Engineer: The target is the regulator of nucleoside diphosphate kinase from Pirellulaceae.

Target sequence: MFPPNITINKADQLRLLELLATEYKKVAGCKQHFIDLQNELRRAKLVELGQVPRDCVTMNSIVRLWDNENKESQTYTLVYPEYEDIKASRLSILSPIGTAILGSRVGDIVSWQVPIGQRHIKIEEVLYQPEREDKVA

Starting nanobody, numbered sequentially along the chain: QLQLQESGPGLVKPSETLSLTCTVSGGSMNPFMSAWGWIRQPPGKGLEWIGHIFTSGRAKYEPSLENRVTISVDTSKNQFSLKLSSVTAADTAVYYCARLDFIDSELHRGQGTLVTVSS

Folding the sequences together gives this model.
Amino acid sequence: MFPPNITINKADQLRLLELLATEYKKVAGCKQHFIDLQNELRRAKLVELGQVPRDCVTMNSIVRLWDNENKESQTYTLVYPEYEDIKASRLSILSPIGTAILGSRVGDIVSWQVPIGQRHIKIEEVLYQPEREDKVA
Amino acid sequence: QLQLQESGPGLVKPSETLSLTCTVSGGSMNPFMSAWGWIRQPPGKGLEWIGHIFTSGRAKYEPSLENRVTISVDTSKNQFSLKLSSVTAADTAVYYCARLDFIDSELHRGQGTLVTVSS
């Protein structure tokens, strides 16, 4: 049984695959969550910009995440690595949680591995999506 | 900026309980995607994970220590604690408390405290 294909626009898919190819050339480039993201991107459903579902986590979207273990929510922008700033709530796509939430939908419970077990986060709301902002499309 | 400080006896007799407290200062214990943990480094060995606890009170432990370890949290005092029962000389180590931040994947630890198990 395969998980559902994520939906992504072609420009972001190409940029992310190129980013991962660059990361693989570095000494630290064989991290499991990079491999997982690459596989997700390779089998992703490619759509035009305006066809991405409104409740989907996309690059540069603002999302509210729910942590059931601690009963807390926080809002993050999912960004490319050069814009990462955790203090400003900008979460890198190359982080373990960043790779796990891309393409998820509101209501999804997303799981990812850490050395001490499974971690879970719920996609509570997509507050902003660049695809949604562009009404001309 | 959060700071973590270990406190407790540096000498514990065999078969007794090792008890340490970590005091968090410079801010409150922010619960989001964080856990509060204990790690140790025995002499000449690498770091060993002991366990961690969420502010909800749920804890997870290294399976080999599970029968002897209890981690507790008191958010009203900005503290969490370690109790390790039935200690032997093998439990001699530098003990660190730490904040596990699952968002940035960093481990933020204290300076450590040496605990020696000796009669």

All structures and outcomes here are computed predictions, untested by experiment.

The binder's Met33, in CDR1, touches target Asp67, Trp112 and Ile121, and its backbone hydrogen-bonds to Asp67. Is Met33Trp predicted to be beneficial, detrimental or neutral?

Analyst: Detrimental. The variant has no reliable placement on the target. Tryptophan's rigid double ring may be too bulky for a site that accepts flexible methionine.

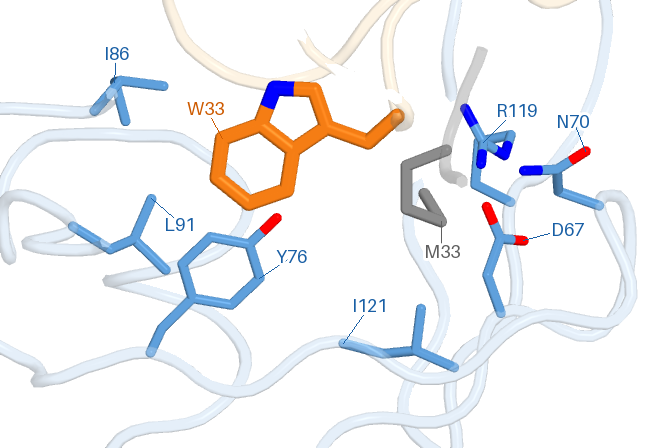
Met33Trp near target Asp67, Tyr76 and Ile121, with the old side chain gray, the new one orange and target residues blue. Here and below, any dashes link polar atoms that lie close in one sampled model; the description keeps to bonds found in a majority of the models.

Engineer: Next door, binder Phe32 lies against target Leu65, Asp67, Glu72, Ser73, Gln74, Tyr76 and Ile121. Does Phe32Leu leave predicted binding increased, decreased or unchanged?

Analyst: Decreased, and the binding position becomes uncertain. Leucine is still hydrophobic, but probably cannot cover these strands as a broad, flat ring does.

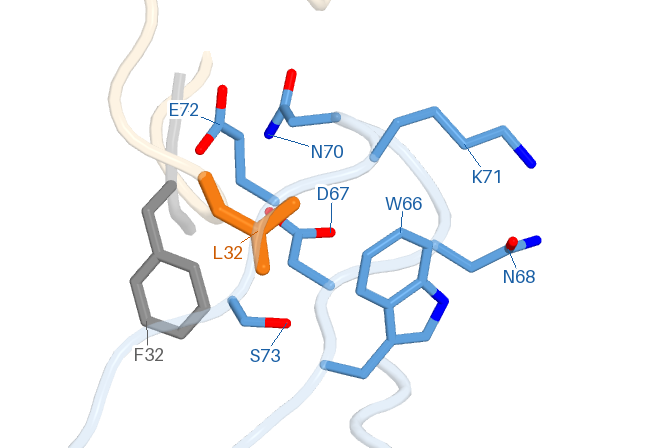
Phe32Leu laid onto the earlier pose, near target Asp67, Glu72 and Ser73.

Engineer: Also in CDR1, the backbone of Ser34 hydrogen-bonds to target Asn70. Is modelled binding better after Ser34Pro, or not?

Analyst: It's worse, with no dependable contacts to read. Proline lacks a backbone amide hydrogen and restricts the chain, either of which could disturb this loop.

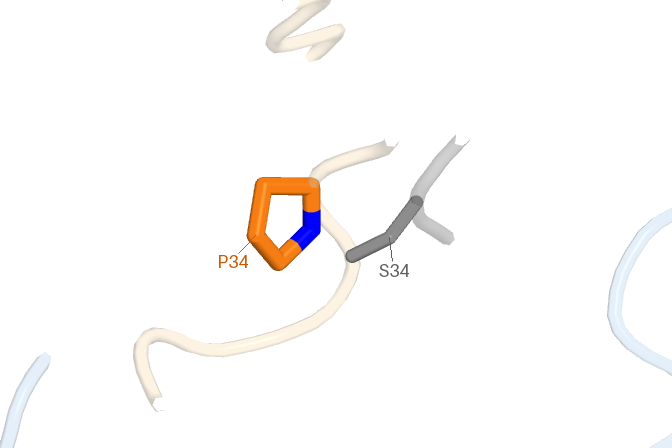
Ser34Pro, with no target residue close enough to be drawn.

Engineer: In CDR3, Phe102 touches target Val114, Ile116 and Arg119. Is Phe102Arg a predicted upgrade or downgrade?

Analyst: A downgrade. The docking is uncertain, but a positive charge would plausibly sit badly beside two hydrophobic side chains and another arginine.

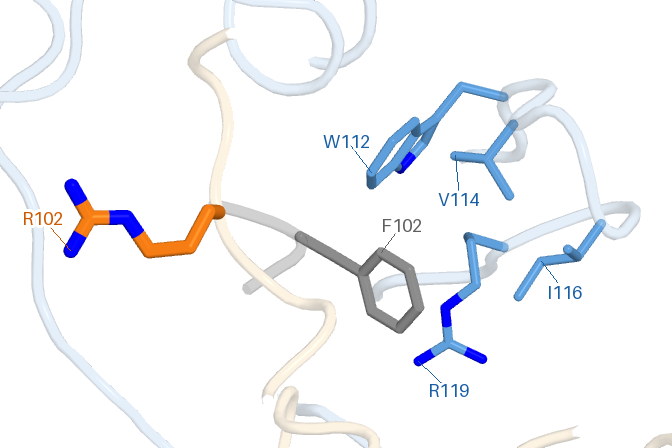
Phe102Arg laid onto the earlier pose, near target Trp112, Val114, Ile116 and Arg119.

Engineer: Pro31 in CDR1 meets target Asn70 and Glu72, with a backbone hydrogen bond to Asn70. Is Pro31Asn expected to give the target a stronger partner than the baseline?

Analyst: No, a weaker one, without a settled position. Proline's rigidity may hold CDR1 in a useful shape that asparagine lets relax.

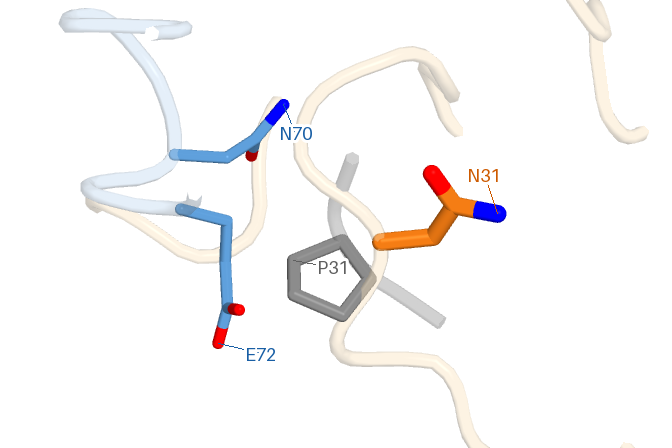
Pro31Asn laid onto the earlier pose, beside target Asn70 and Glu72.

Engineer: His52 in CDR2 touches target Ile116. Would His52Ile be predicted to bind less well than the baseline?

Analyst: No, about as well, so it isn't kept. Isoleucine also touches Ile116. Binder Lys60 gains a hydrogen bond to the backbone of target Gln118, while binder Phe102 loses contact with Ile116, and these may offset each other.

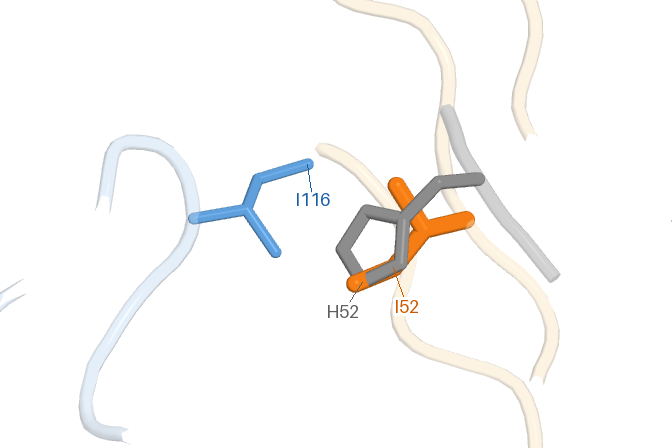
His52Ile beside target Ile116.

Engineer: Phe102Gln replaces the binder's ring against target Val114, Ile116 and Arg119. Which label fits the prediction: beneficial, detrimental or neutral?

Analyst: Detrimental, with an unresolved binding position. Glutamine is uncharged, so losing the hydrophobic ring could explain both this result and the arginine one.

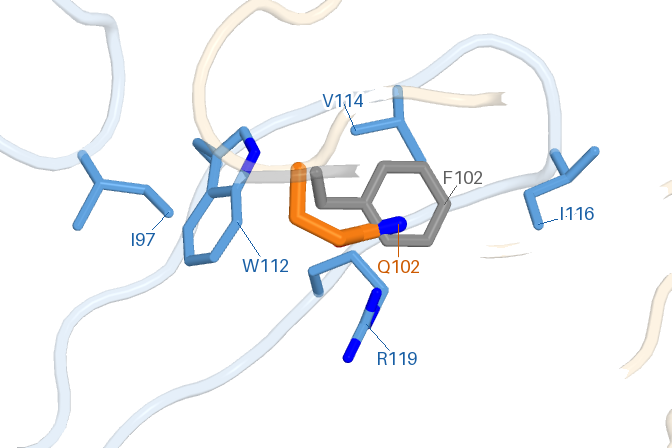
Phe102Gln near target Trp112, Val114, Ile116 and Arg119.

Engineer: Arg58 in CDR2 forms a salt bridge with target Glu69. How would you classify the effect of Arg58Leu on computed binding?

Analyst: Essentially unchanged, and the starting design remains the baseline. Leucine cannot form a salt bridge, which suggests this one adds little, although the variant's placement is too uncertain to be sure.

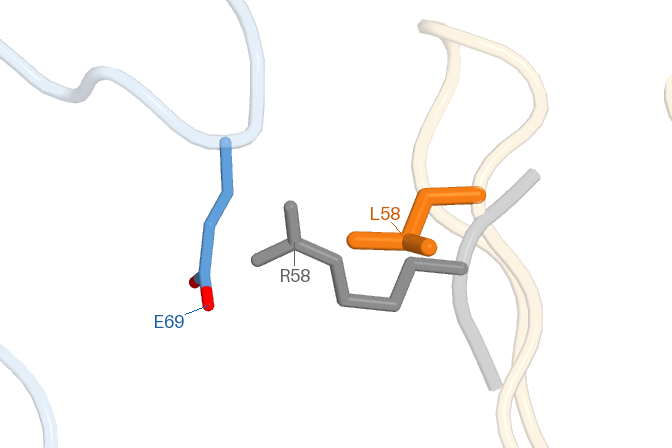
Arg58Leu beside target Glu69.

Engineer: Binder Met33 sits against target Asp67, Trp112 and Ile121, and Ser56 in CDR2 hydrogen-bonds to the backbone of target Glu69. Is predicted binding better after Met33Leu + Ser56Thr?

Analyst: Better, yes, and this becomes the baseline. Leu33 keeps those neighbors but loses the backbone bond to Asp67. Thr56 keeps its bond and also touches target Asn70. In CDR3, the Phe102 backbone now bonds to target Trp112, and Ser105 to the backbone of target Gln113. The branched side chains may seat the loops better, but this variant cannot separate their effects.

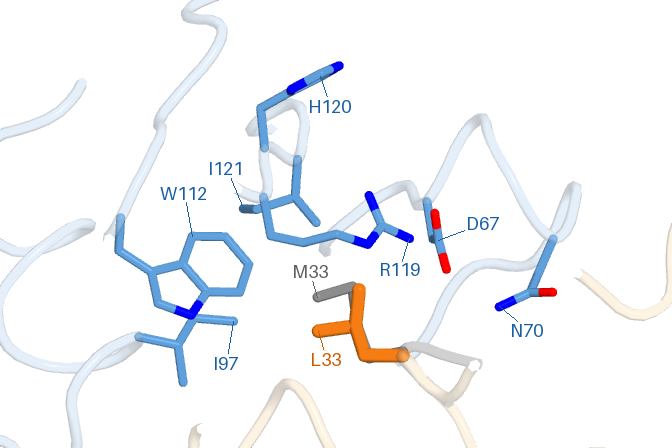
Met33Leu near target Asp67, Trp112 and Ile121.

Engineer: Binder Phe102 now has that backbone bond along with its contacts to target Val114, Ile116 and Arg119. Is Phe102Leu an upgrade or a downgrade for modelled binding?

Analyst: A large downgrade, with no trustworthy docking. Being hydrophobic seems insufficient here, so the ring's size and flat shape probably matter too.

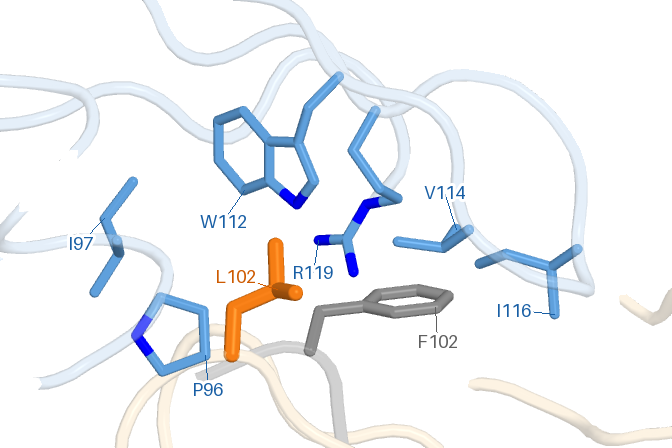
Phe102Leu near target Trp112, Val114, Ile116 and Arg119.

Engineer: Phe54 in CDR2 touches target Glu69 and Asn70, while binder Phe102 faces the patch around target Val114. Does Phe54Leu + Phe102Tyr make a stronger predicted partner?

Analyst: No, a weaker one, whose contacts are unclear. Leucine may cover too little surface, or tyrosine's hydroxyl may be awkward to bury. Either change could be responsible.

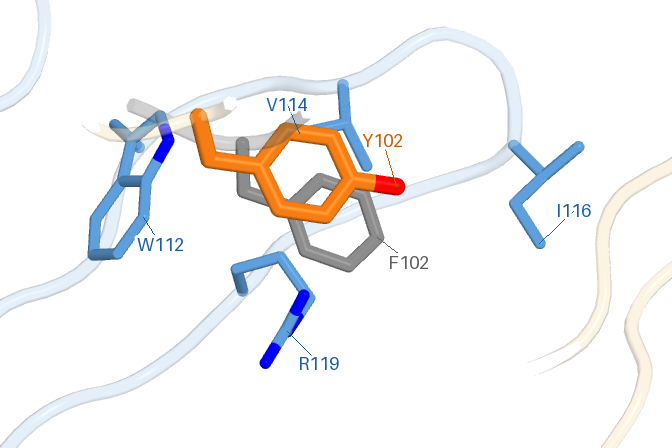
Phe102Tyr near target Trp112, Val114, Ile116 and Arg119.

Engineer: Binder Leu33 meets target Asp67, Trp112 and Ile121, and Leu100 in CDR3 meets target Ile116. Would you expect Leu33Ser + Leu100Val to bind less well than the baseline?

Analyst: Yes, far less well in the prediction, and it finds no convincing position. Both side chains shrink and one turns polar, probably removing hydrophobic contact, though their shares of the loss are unknown.

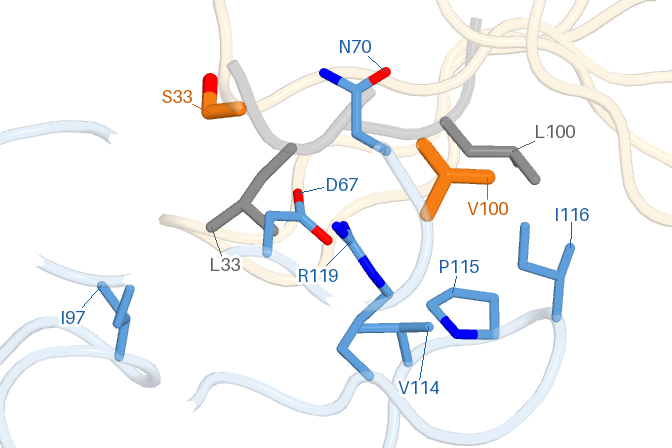
Leu33Ser + Leu100Val near target Asp67, Ile97, Val114 and Ile116.

Engineer: In this baseline, binder Phe32 covers target Leu65, Asp67, Glu72, Ser73, Gln74 and Tyr76. What label does the prediction give Phe32Leu here?

Analyst: Strongly detrimental, again without a reliable placement. Losing ground in both backgrounds supports the idea that this surface favors a broad aromatic ring.

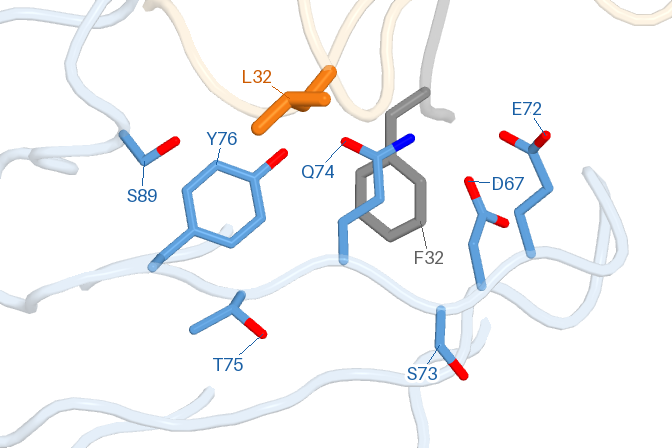
Phe32Leu near target Asp67, Glu72, Gln74 and Tyr76.

Engineer: Ser105 in CDR3 touches target Pro96 and Val114 and hydrogen-bonds to the backbone of target Gln113. With Ser105Ala, is computed binding increased, decreased or unchanged?

Analyst: Greatly increased, making this the baseline. Alanine gives up the hydrogen bond but still touches Pro96 and Val114. Those nonpolar neighbors probably prefer a methyl to a hydroxyl that must shed water. Elsewhere, binder Arg58 trades contact with target Glu69 for a bond to the backbone of target Asn70.

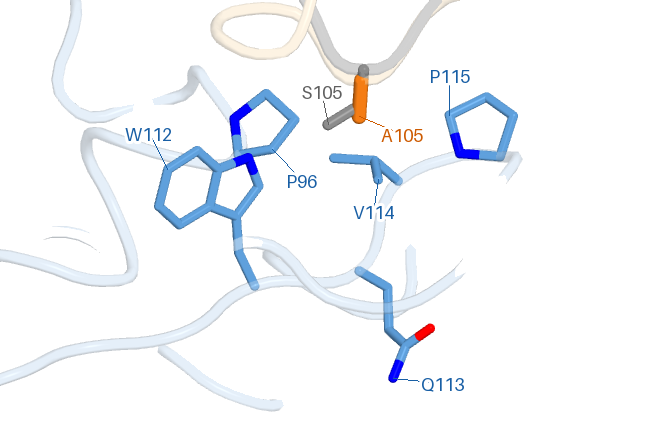
Ser105Ala near target Pro96, Gln113 and Val114.

Engineer: Leu33Met restores the binder's original residue where leucine touches target Asp67, Trp112 and Ile121. Is predicted binding better, or not?

Analyst: It's worse, so leucine stays. Methionine only grazes its target neighbors, including Asp67 and Ile121, and no longer meets Trp112, though binder Thr56 gains contact with target Glu72. This isolates a benefit from Leu33 in the current background, perhaps because its compact branch fits more snugly.

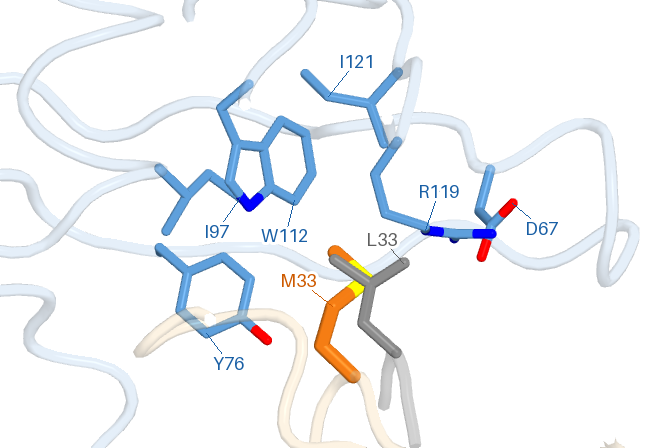
Leu33Met near target Asp67, Trp112 and Ile121.

Engineer: Asp104 in CDR3 only brushes target Ser95 and Pro96. Is Asp104His modelled as an upgrade or a downgrade?

Analyst: An upgrade, and it is carried forward. Histidine hydrogen-bonds to target Glu84 and rests against target Ile86, while binder Phe32 regains contact with target Leu65 and Ile121. The gain plausibly comes from reaching another target loop and removing a negative charge near Glu84.

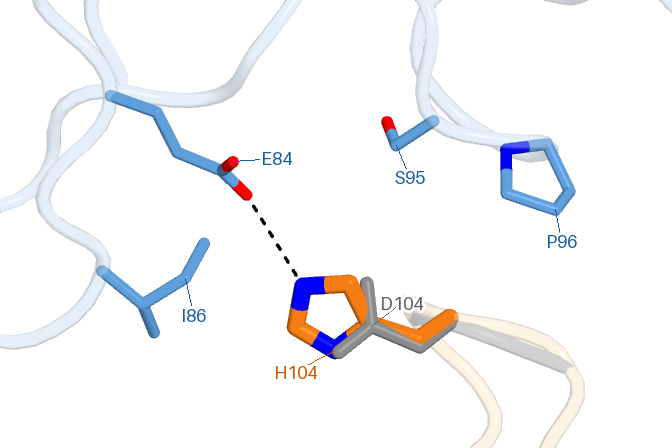
Asp104His near target Glu84, Ile86, Ser95 and Pro96.

Engineer: Binder Leu100 and Phe102 both touch target Ile116, and Phe102 also meets target Val114 and Arg119. Would Leu100Phe + Phe102Val be predicted to bind less well?

Analyst: Yes, far less well. Phe100 still touches Ile116. Val102 keeps the backbone bond to target Trp112 and touches it and Arg119, but loses Val114 and Ile116. CDR1 also loses hydrophobic contacts, although binder His52 and Ile103 gain some. Earlier variants point to the missing ring at 102, but Phe100 could contribute.

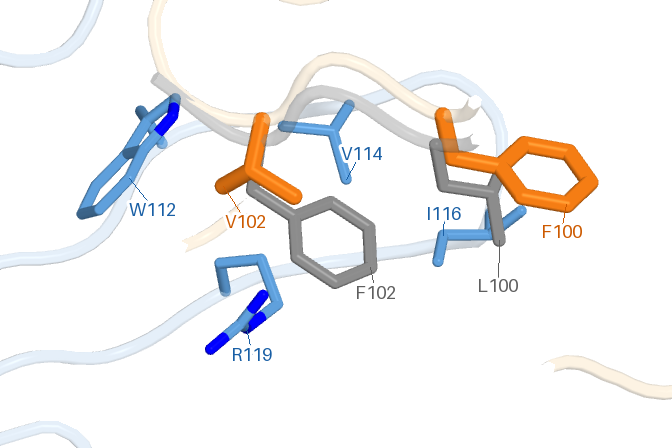
Leu100Phe + Phe102Val near target Trp112, Val114, Ile116 and Arg119.

Engineer: Binder Arg58 touches target Asn70 and Lys71 and bonds to the Asn70 backbone, while binder Ala105 meets target Pro96 and Val114. Is Arg58Leu + Ala105Glu beneficial, detrimental or neutral in the prediction?

Analyst: Strongly detrimental. Leu58 touches only target Glu69, and Glu105 keeps only Pro96. Binder His52 and Thr56 lose hydrogen bonds, though CDR1 regains backbone bonds. A charge in the nonpolar patch is a likely cause, since Arg58Leu alone was neutral, but arginine had different contacts then and may matter more now.

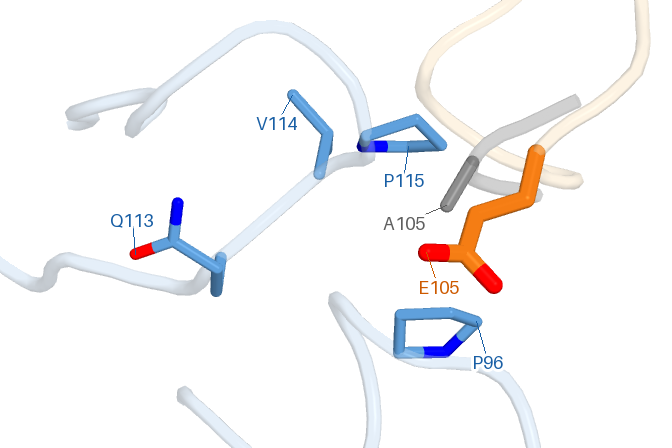
Ala105Glu near target Pro96, Gln113, Val114 and Pro115.

Engineer: Which design comes out best overall?

Analyst: The one carrying Met33Leu + Ser56Thr + Asp104His + Ser105Ala. It is predicted to bind far better than the start, with a confidently modelled interface.

Final sequence: QLQLQESGPGLVKPSETLSLTCTVSGGSMNPFLSAWGWIRQPPGKGLEWIGHIFTTGRAKYEPSLENRVTISVDTSKNQFSLKLSSVTAADTAVYYCARLDFIHAELHRGQGTLVTVSS

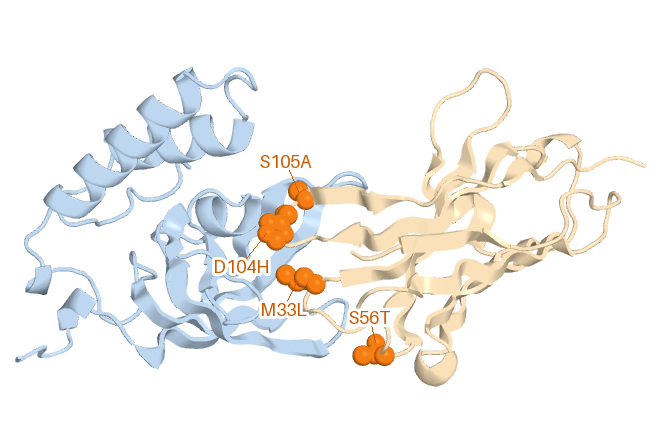
The whole final complex, with the target pale blue, the binder pale orange and side chains that differ from the start as orange spheres.

Engineer: What does this target want from a binder?

Analyst: The predictions favor two phenylalanine anchors on the binder: Phe32 across the target strands bearing Leu65, Tyr76 and Ile121, and Phe102 against target Val114, Ile116 and Arg119. Every variant replacing either fares worse. At binder position 33 they favor leucine over methionine, and methionine over tryptophan.

In CDR3, they favor small, nonpolar Ala105 against target Pro96 and Val114, even at the cost of a hydrogen bond, and His104 reaching target Glu84 and Ile86. Binder Trp49 and Leu100 flank target Ile116, while CDR2 supplies hydrogen bonds to target Glu69 and Asn70, though the individual value of these contacts is less clear.

They argue against putting asparagine at binder position 31 or proline at 34. With less certainty, because the changes come in pairs, they also disfavor shrinking binder residues 33, 54 or 100, or placing a negative charge at 105.